Mutating a minibinder against the protease Prp

The starting design was a 74-residue helical minibinder directed at the ribosomal processing cysteine protease Prp from Eubacteriales. Its first two helices and the loop between them lay against a largely nonpolar, helical face of the target. All structures and outcomes described here were predicted by a structural model and remain unverified by experiment.

Target sequence: MIRARFYGSSKAWEGFTLEGHAGFEDSGRDVVCAAVSALAQAALGGILDVVEARADYQLCDNGALSIRLSDETDERKREDVHLLCEVLRQSLEGIEHDFGQYLKVSTD

Starting design: SSSSSSLLIIFKDILKFLEVVKETKLNKKLKRYYIKQLIKIFKNFIEAKGSSSESAEEALKALKEIFNDFFKEF

Predicted complex (target, then binder):
Amino acid sequence: MIRARFYGSSKAWEGFTLEGHAGFEDSGRDVVCAAVSALAQAALGGILDVVEARADYQLCDNGALSIRLSDETDERKREDVHLLCEVLRQSLEGIEHDFGQYLKVSTD
Amino acid sequence: SSSSSSLLIIFKDILKFLEVVKETKLNKKLKRYYIKQLIKIFKNFIEAKGSSSESAEEALKALKEIFNDFFKEF
Repeated sequence: MIRARFYGSSKAWEGFTLEGHAGFEDSGRDVVCAAVSALAQAALGGILDVVEARADYQLCDNGALSIRLSDETDERKREDVHLLCEVLRQSLEGIEHDFGQYLKVSTD
Repeated sequence: SSSSSSLLIIFKDILKFLEVVKETKLNKKLKRYYIKQLIKIFKNFIEAKGSSSESAEEALKALKEIFNDFFKEF
């Protein structure tokens, strides 16, 4: 099971983590893992490369990843990060609705 | 074949994502970035998990047209 967790609040997301079983799976689970990983990496890239926000992040070979704002005081950058996270969260909730046996989405 | 069914469901779930991007207050730079990433995601799904390569090219073309309709400057 993949677990996605969002840091902050629904009005001010600060980042997210993606963890869980990303290894060898059957075809159905592989598709869900690939979709979730790709969407999360797109959000992480948006935070780091487009917004250029100050954040701590980790990308692991097993597919686990995390990113969280650290010392970012620019309110516009914080709002852009919040919006990127909200887009990801709503996307993953859509996938969770159809694939809840493979994906769980939670918030702090 | 079960791969194909899951791919279609995931594809529909990711297409709903377009409404989320459209309705979010992201600036044009970030919307453009996200549209490009979505095209890459769909391309990877079609090539790695999907049907024939001809279907993949047609799906990508259709996606680009949908994105242009929503954002004008895809």

From the binder's first helix, F17 rested on the target's L39, V87 and S91. The loop covered the target's L83, L84 and V87, and the second helix ran across the target from V50 to V31. Each variant was made from the running best, initially this design.

The first variant changed E to K at position 58, in the third helix, where the glutamate had no lasting contact with the target. The binder was predicted to outperform the starting design. The lysine made no lasting contact either, so the contacts did not explain the gain. The mutation was carried forward.

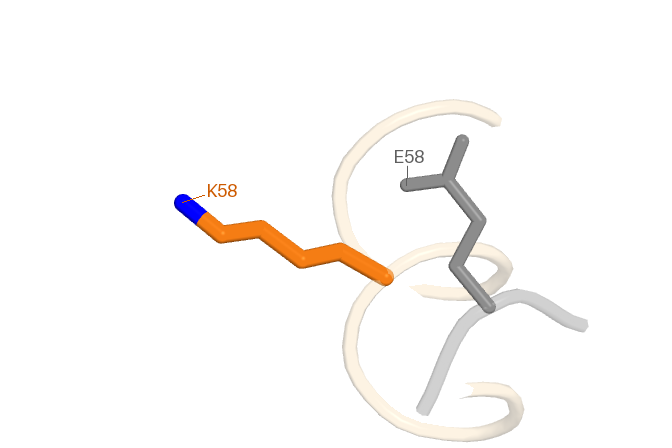
E to K at position 58, with the old side chain gray and the new one orange; target residues, blue in close-ups, are too distant to appear here. These views use one predicted model apiece and draw its polar contacts as dashes; the text goes by what most predictions agree on, which may be fewer bonds.

Next came D to R at position 13, in the first helix, where the aspartate sat near the like-charged D98 of the target. The variant was predicted to bind far more loosely and was dropped. It could not be placed reliably on the target. Charge reversal looked favorable on paper, but arginine may have been too bulky for the site.

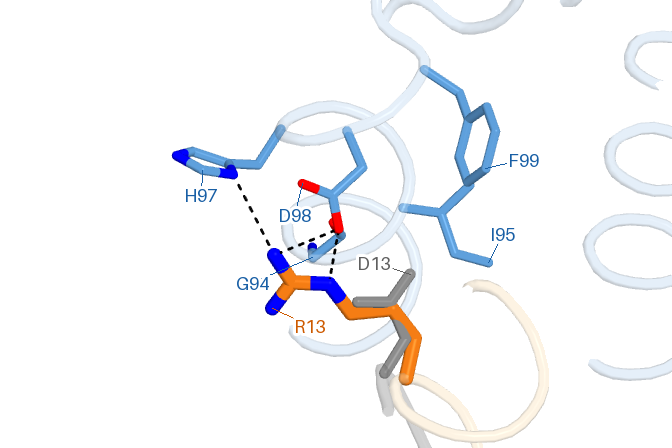
D to R at position 13, with target residues I95, H97, D98 and F99.

The mutation L to I at position 30 altered a second-helix residue that lay against the target's V50, V51 and D80. Modeling suggested that the binder lost much of its affinity, and leucine stayed. Isoleucine is the same size but branches closer to the backbone, which probably suited the packing or the helix less well.

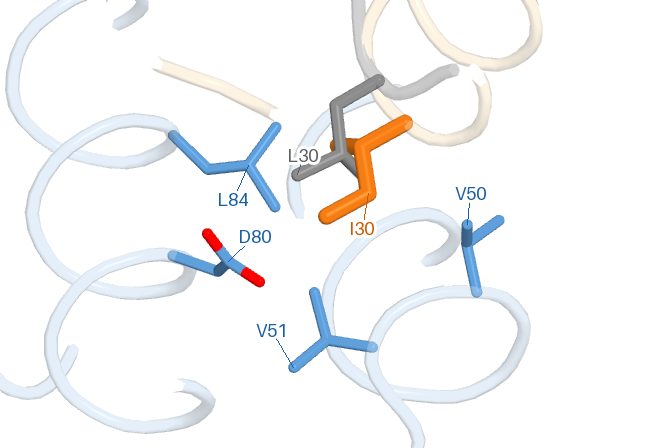
L to I at position 30, with target residues V50, V51, D80 and L84.

One variant combined S to Q at position 6, L to Y at position 26, Y to L at position 34 and F to M at position 45. On the target, the serine had touched F99, the leucine L83 and L84, the tyrosine A42 and V87, and the phenylalanine A34 and A35. The predicted interaction suffered, and the set was discarded. No single mutation could be blamed.

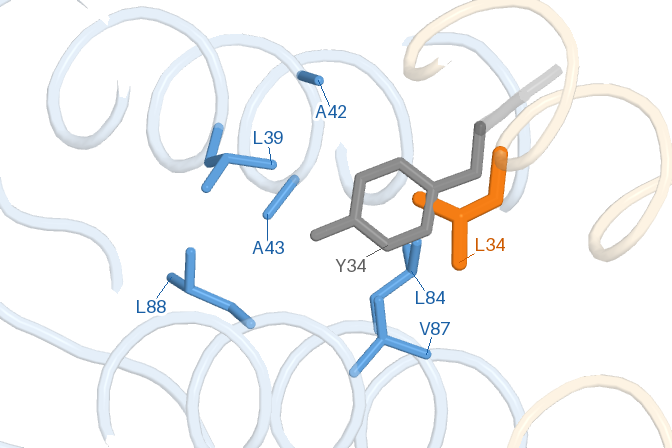
Y to L at position 34, with target residues A42, A43, L84 and V87.

In the loop, T to L at position 24 replaced a threonine that leaned on the target's L83 and V87. Once this change was made, the binder was expected to grip more loosely than the running best, so threonine remained. Leucine is more hydrophobic, but the loop may have needed a compact side chain.

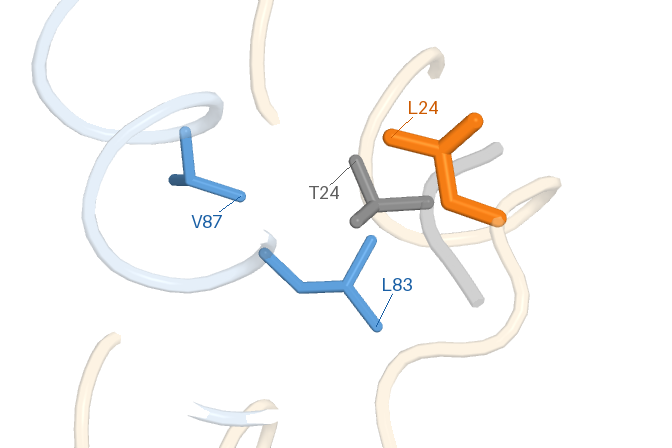
T to L at position 24, overlaid beside target residues L83 and V87.

A variant with L to I at position 26 and Y to L at position 34 was then built from the running best. The leucine had covered the target's L83 and L84, and the tyrosine its A42 and V87. The variant was computed to be the weaker binder and was set aside. Both replacements were nonpolar, suggesting that shape or size mattered at one or both sites.

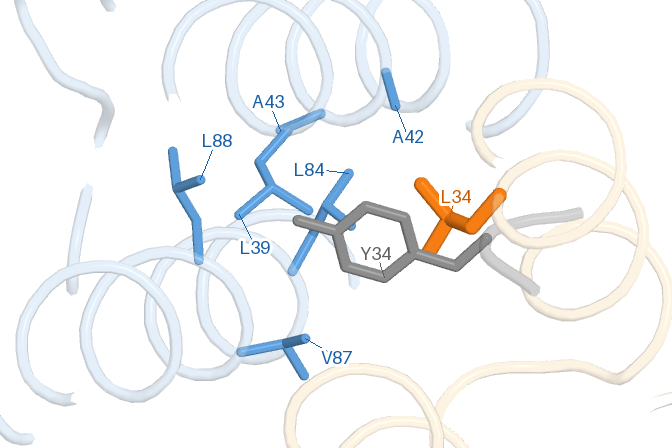
Y to L at position 34, among target residues L39, A42, L84 and V87.

The mutation V to N at position 20 replaced a first-helix valine that touched the target's V87 and Q90. The binder was predicted to underperform the running best, and valine was retained. A polar amide is costly to withdraw from water and was probably a poor partner for the target's V87.

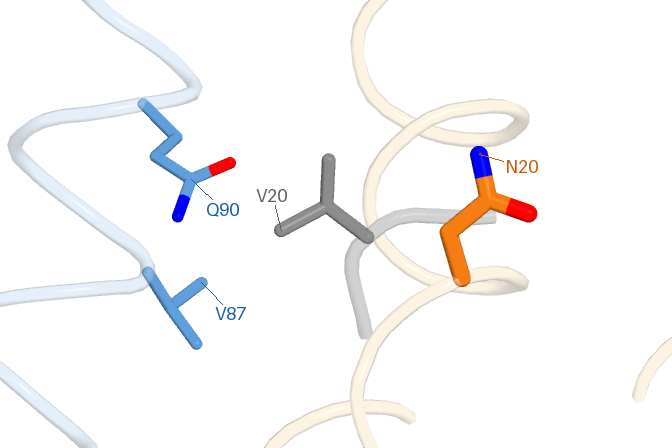
V to N at position 20, with target residues V87 and Q90.

The mutation Y to F at position 33 removed a hydroxyl from the second helix. The tyrosine had lain over the target's G45, G46 and V50 and hydrogen-bonded to the backbone of its A42 and G46. The variant bound more loosely in the model and was not kept. Because the ring remained, the loss pointed to the hydroxyl and its hydrogen bonding.

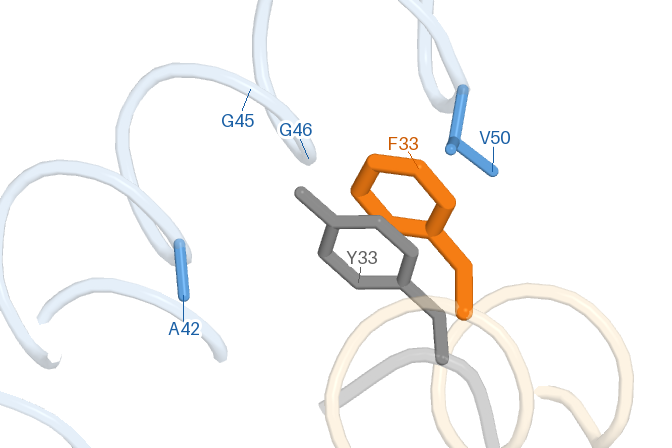
Y to F at position 33, with target residues A42, G45, G46 and V50.

Back in the loop, N to H at position 27 changed a residue that only grazed the target's D80. Modeling suggested a large loss of affinity, and the running best stood. The variant had no dependable placement, and so faint an original contact did not explain the result.

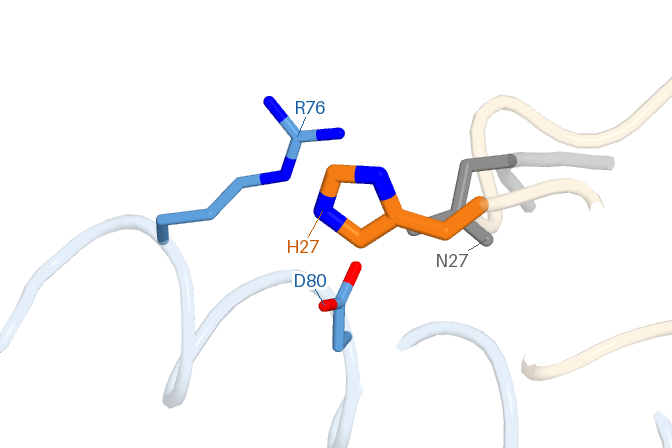
N to H at position 27, with target residues R76 and D80.

Another variant joined V to N at position 20, N to R at position 27, Y to V at position 33 and I to W at position 41. The first three sites made the contacts just described, and the isoleucine sat against the target's A38 and L39. The predicted interaction suffered greatly, and none of the mutations was kept. Asparagine at position 20 had already been unfavorable alone; losing the tyrosine and adding a bulky tryptophan may have compounded the cost.

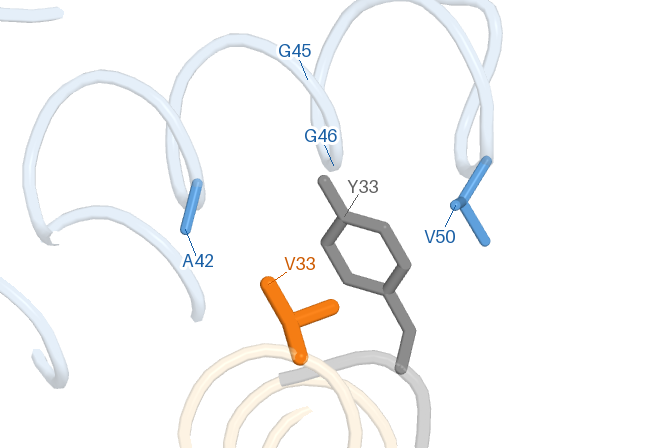
Y to V at position 33, overlaid beside target residues A42, G45, G46 and V50.

The mutations I to L at position 10 and F to A at position 45 came together. The isoleucine had met the target's V31, A35 and F99, and the phenylalanine its A34 and A35. With both made, the binder was expected to grip more loosely, and the pair was dropped. Poorer coverage around the target's A35 was a plausible cause.

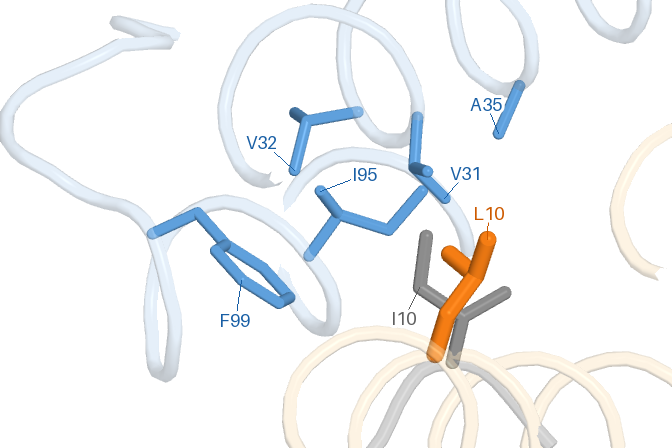
I to L at position 10, with target residues V31, A35 and F99.

In the second helix, K to R at position 29 was paired with L to A at position 38. The lysine had rested on the target's V50, while the leucine only brushed its L39. This variant was predicted to be much the stronger binder and became the running best.

The arginine still lay against the target's V50 and now hydrogen-bonded to its backbone, while the alanine made no persistent contact. Elsewhere, binder K16 gained a salt bridge to target D98, binder L26 reached target V87, and binder Y34 hydrogen-bonded to the backbone of target L84. Binder S6 and I10 lost contact with target F99, as did binder I9 with target D98. These scattered changes suggested that the binder had settled differently, though neither mutation could be credited alone.

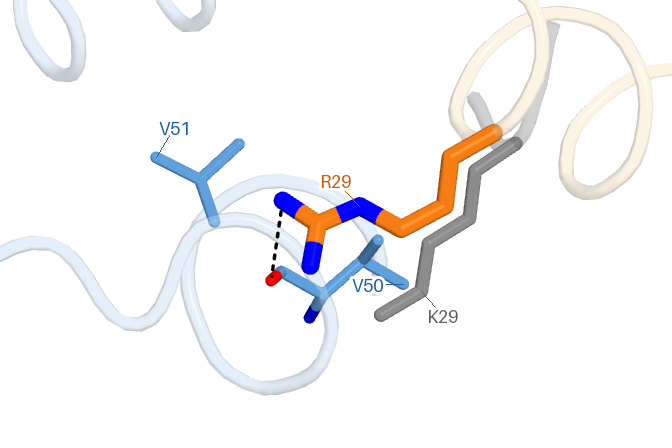
K to R at position 29, with target residues V50 and V51.

The mutation N to K at position 27 again replaced the asparagine that skimmed the target's D80. The binder was predicted to perform much like the running best, and the change was not adopted. The lysine lay against that aspartate and formed a salt bridge, but binder D13 came close to the like-charged target D98 again. The effects may have offset each other, or the bridge may have been worth little in water.

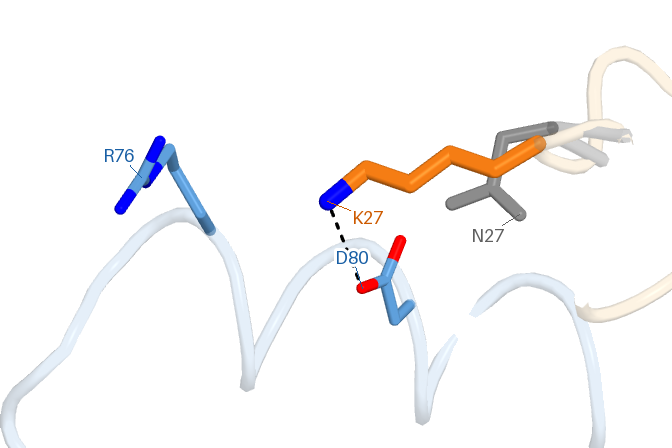
N to K at position 27, with target residues R76 and D80.

The next variant carried S to V at position 6 and Y to N at position 34. The serine by now touched the target's V31, and the tyrosine nestled among its A42, A43, L84 and V87, hydrogen-bonding to the L84 backbone. Predicted binding was far looser, and the variant was discarded. Asparagine was probably too short and polar to fill the tyrosine's place, although the valine may also have contributed.

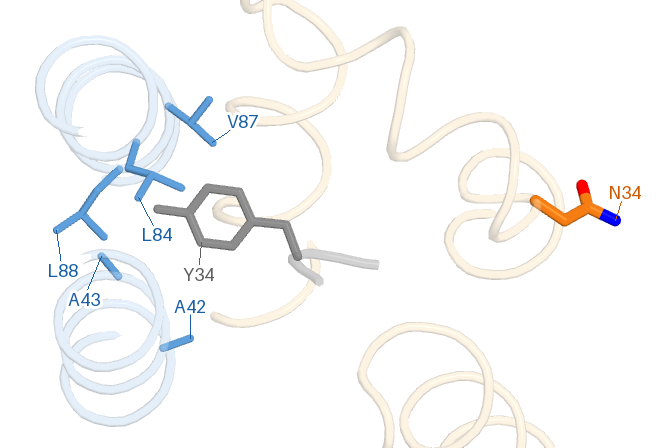
Y to N at position 34, overlaid beside target residues A42, A43, L84 and V87.

A further variant combined K to G at position 25, N to K at position 27, I to G at position 35 and F to M at position 42. The first two residues had lightly touched the target's L83 and D80, respectively, and the others had no regular contact. The predicted interaction benefited, and all four mutations were carried forward. Binder G25 still only grazed target L83, binder K27 formed the salt bridge to target D80, and positions 35 and 42 gained no contacts. Since K27 alone had made little difference, the other mutations probably contributed, in a way the contacts did not reveal.

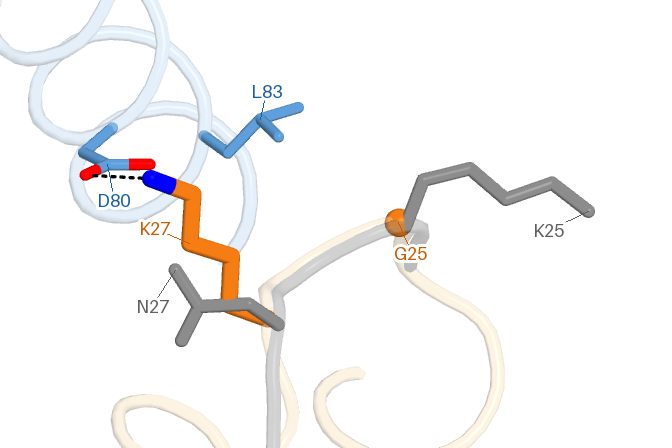
N to K at position 27 and K to G at position 25, with target residues D80 and L83.

The mutation I to V at position 14 shortened a first-helix residue with no sustained target contact. The binder was expected to grip about as tightly as the running best, which was left unchanged. Valine did not engage the target either, so the missing carbon probably mattered little.

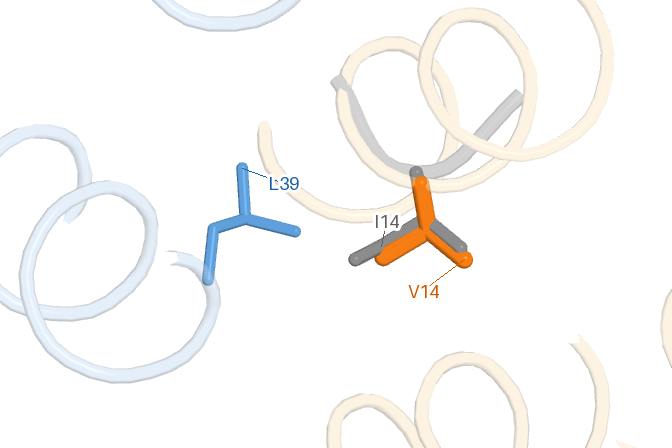
I to V at position 14, with target residue L39.

The best design overall therefore differed from the start in having G25, K27, R29, G35, A38, M42 and K58. It was predicted to bind far better than the starting design, and its interface was modeled with confidence.

Final design: SSSSSSLLIIFKDILKFLEVVKETGLKKRLKRYYGKQAIKIMKNFIEAKGSSSESAEKALKALKEIFNDFFKEF

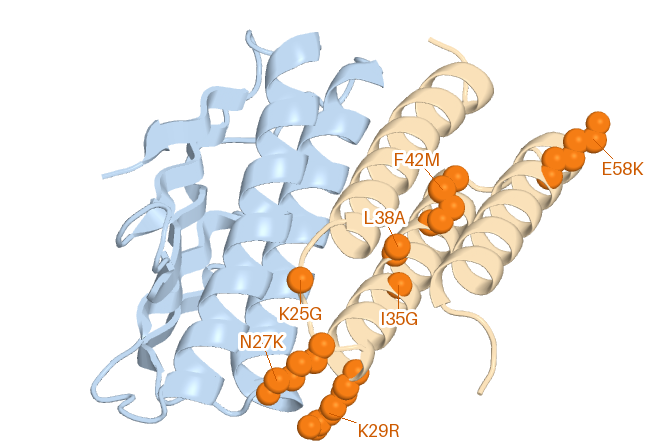
The final complex, with the target pale blue, the binder pale orange and side chains that differ from the start as orange spheres.

Against this target, the predictions favored a closely fitted nonpolar surface. Binder I10, F17, V20, I41 and F45 covered the target's V31, A35, A38, L39 and V87, while a compact T24 and the leucines at positions 26 and 30 covered its V50, V51, L83 and L84. They favored tyrosine at positions 33 and 34 and, in company with alanine at 38, arginine at 29; the tyrosines and the arginine each combined packing with hydrogen bonding to the target's backbone. Lysine at 27 paired with the target's D80 but brought no clear gain alone.

The predictions disfavored arginine at 13, a polar amide at 20, histidine at 27 and every combination that replaced the binder's Y34. Even modest changes, such as leucine at 24, isoleucine at 30 or phenylalanine at 33, weakened predicted binding, suggesting that side-chain shape and hydrogen bonding mattered alongside hydrophobicity.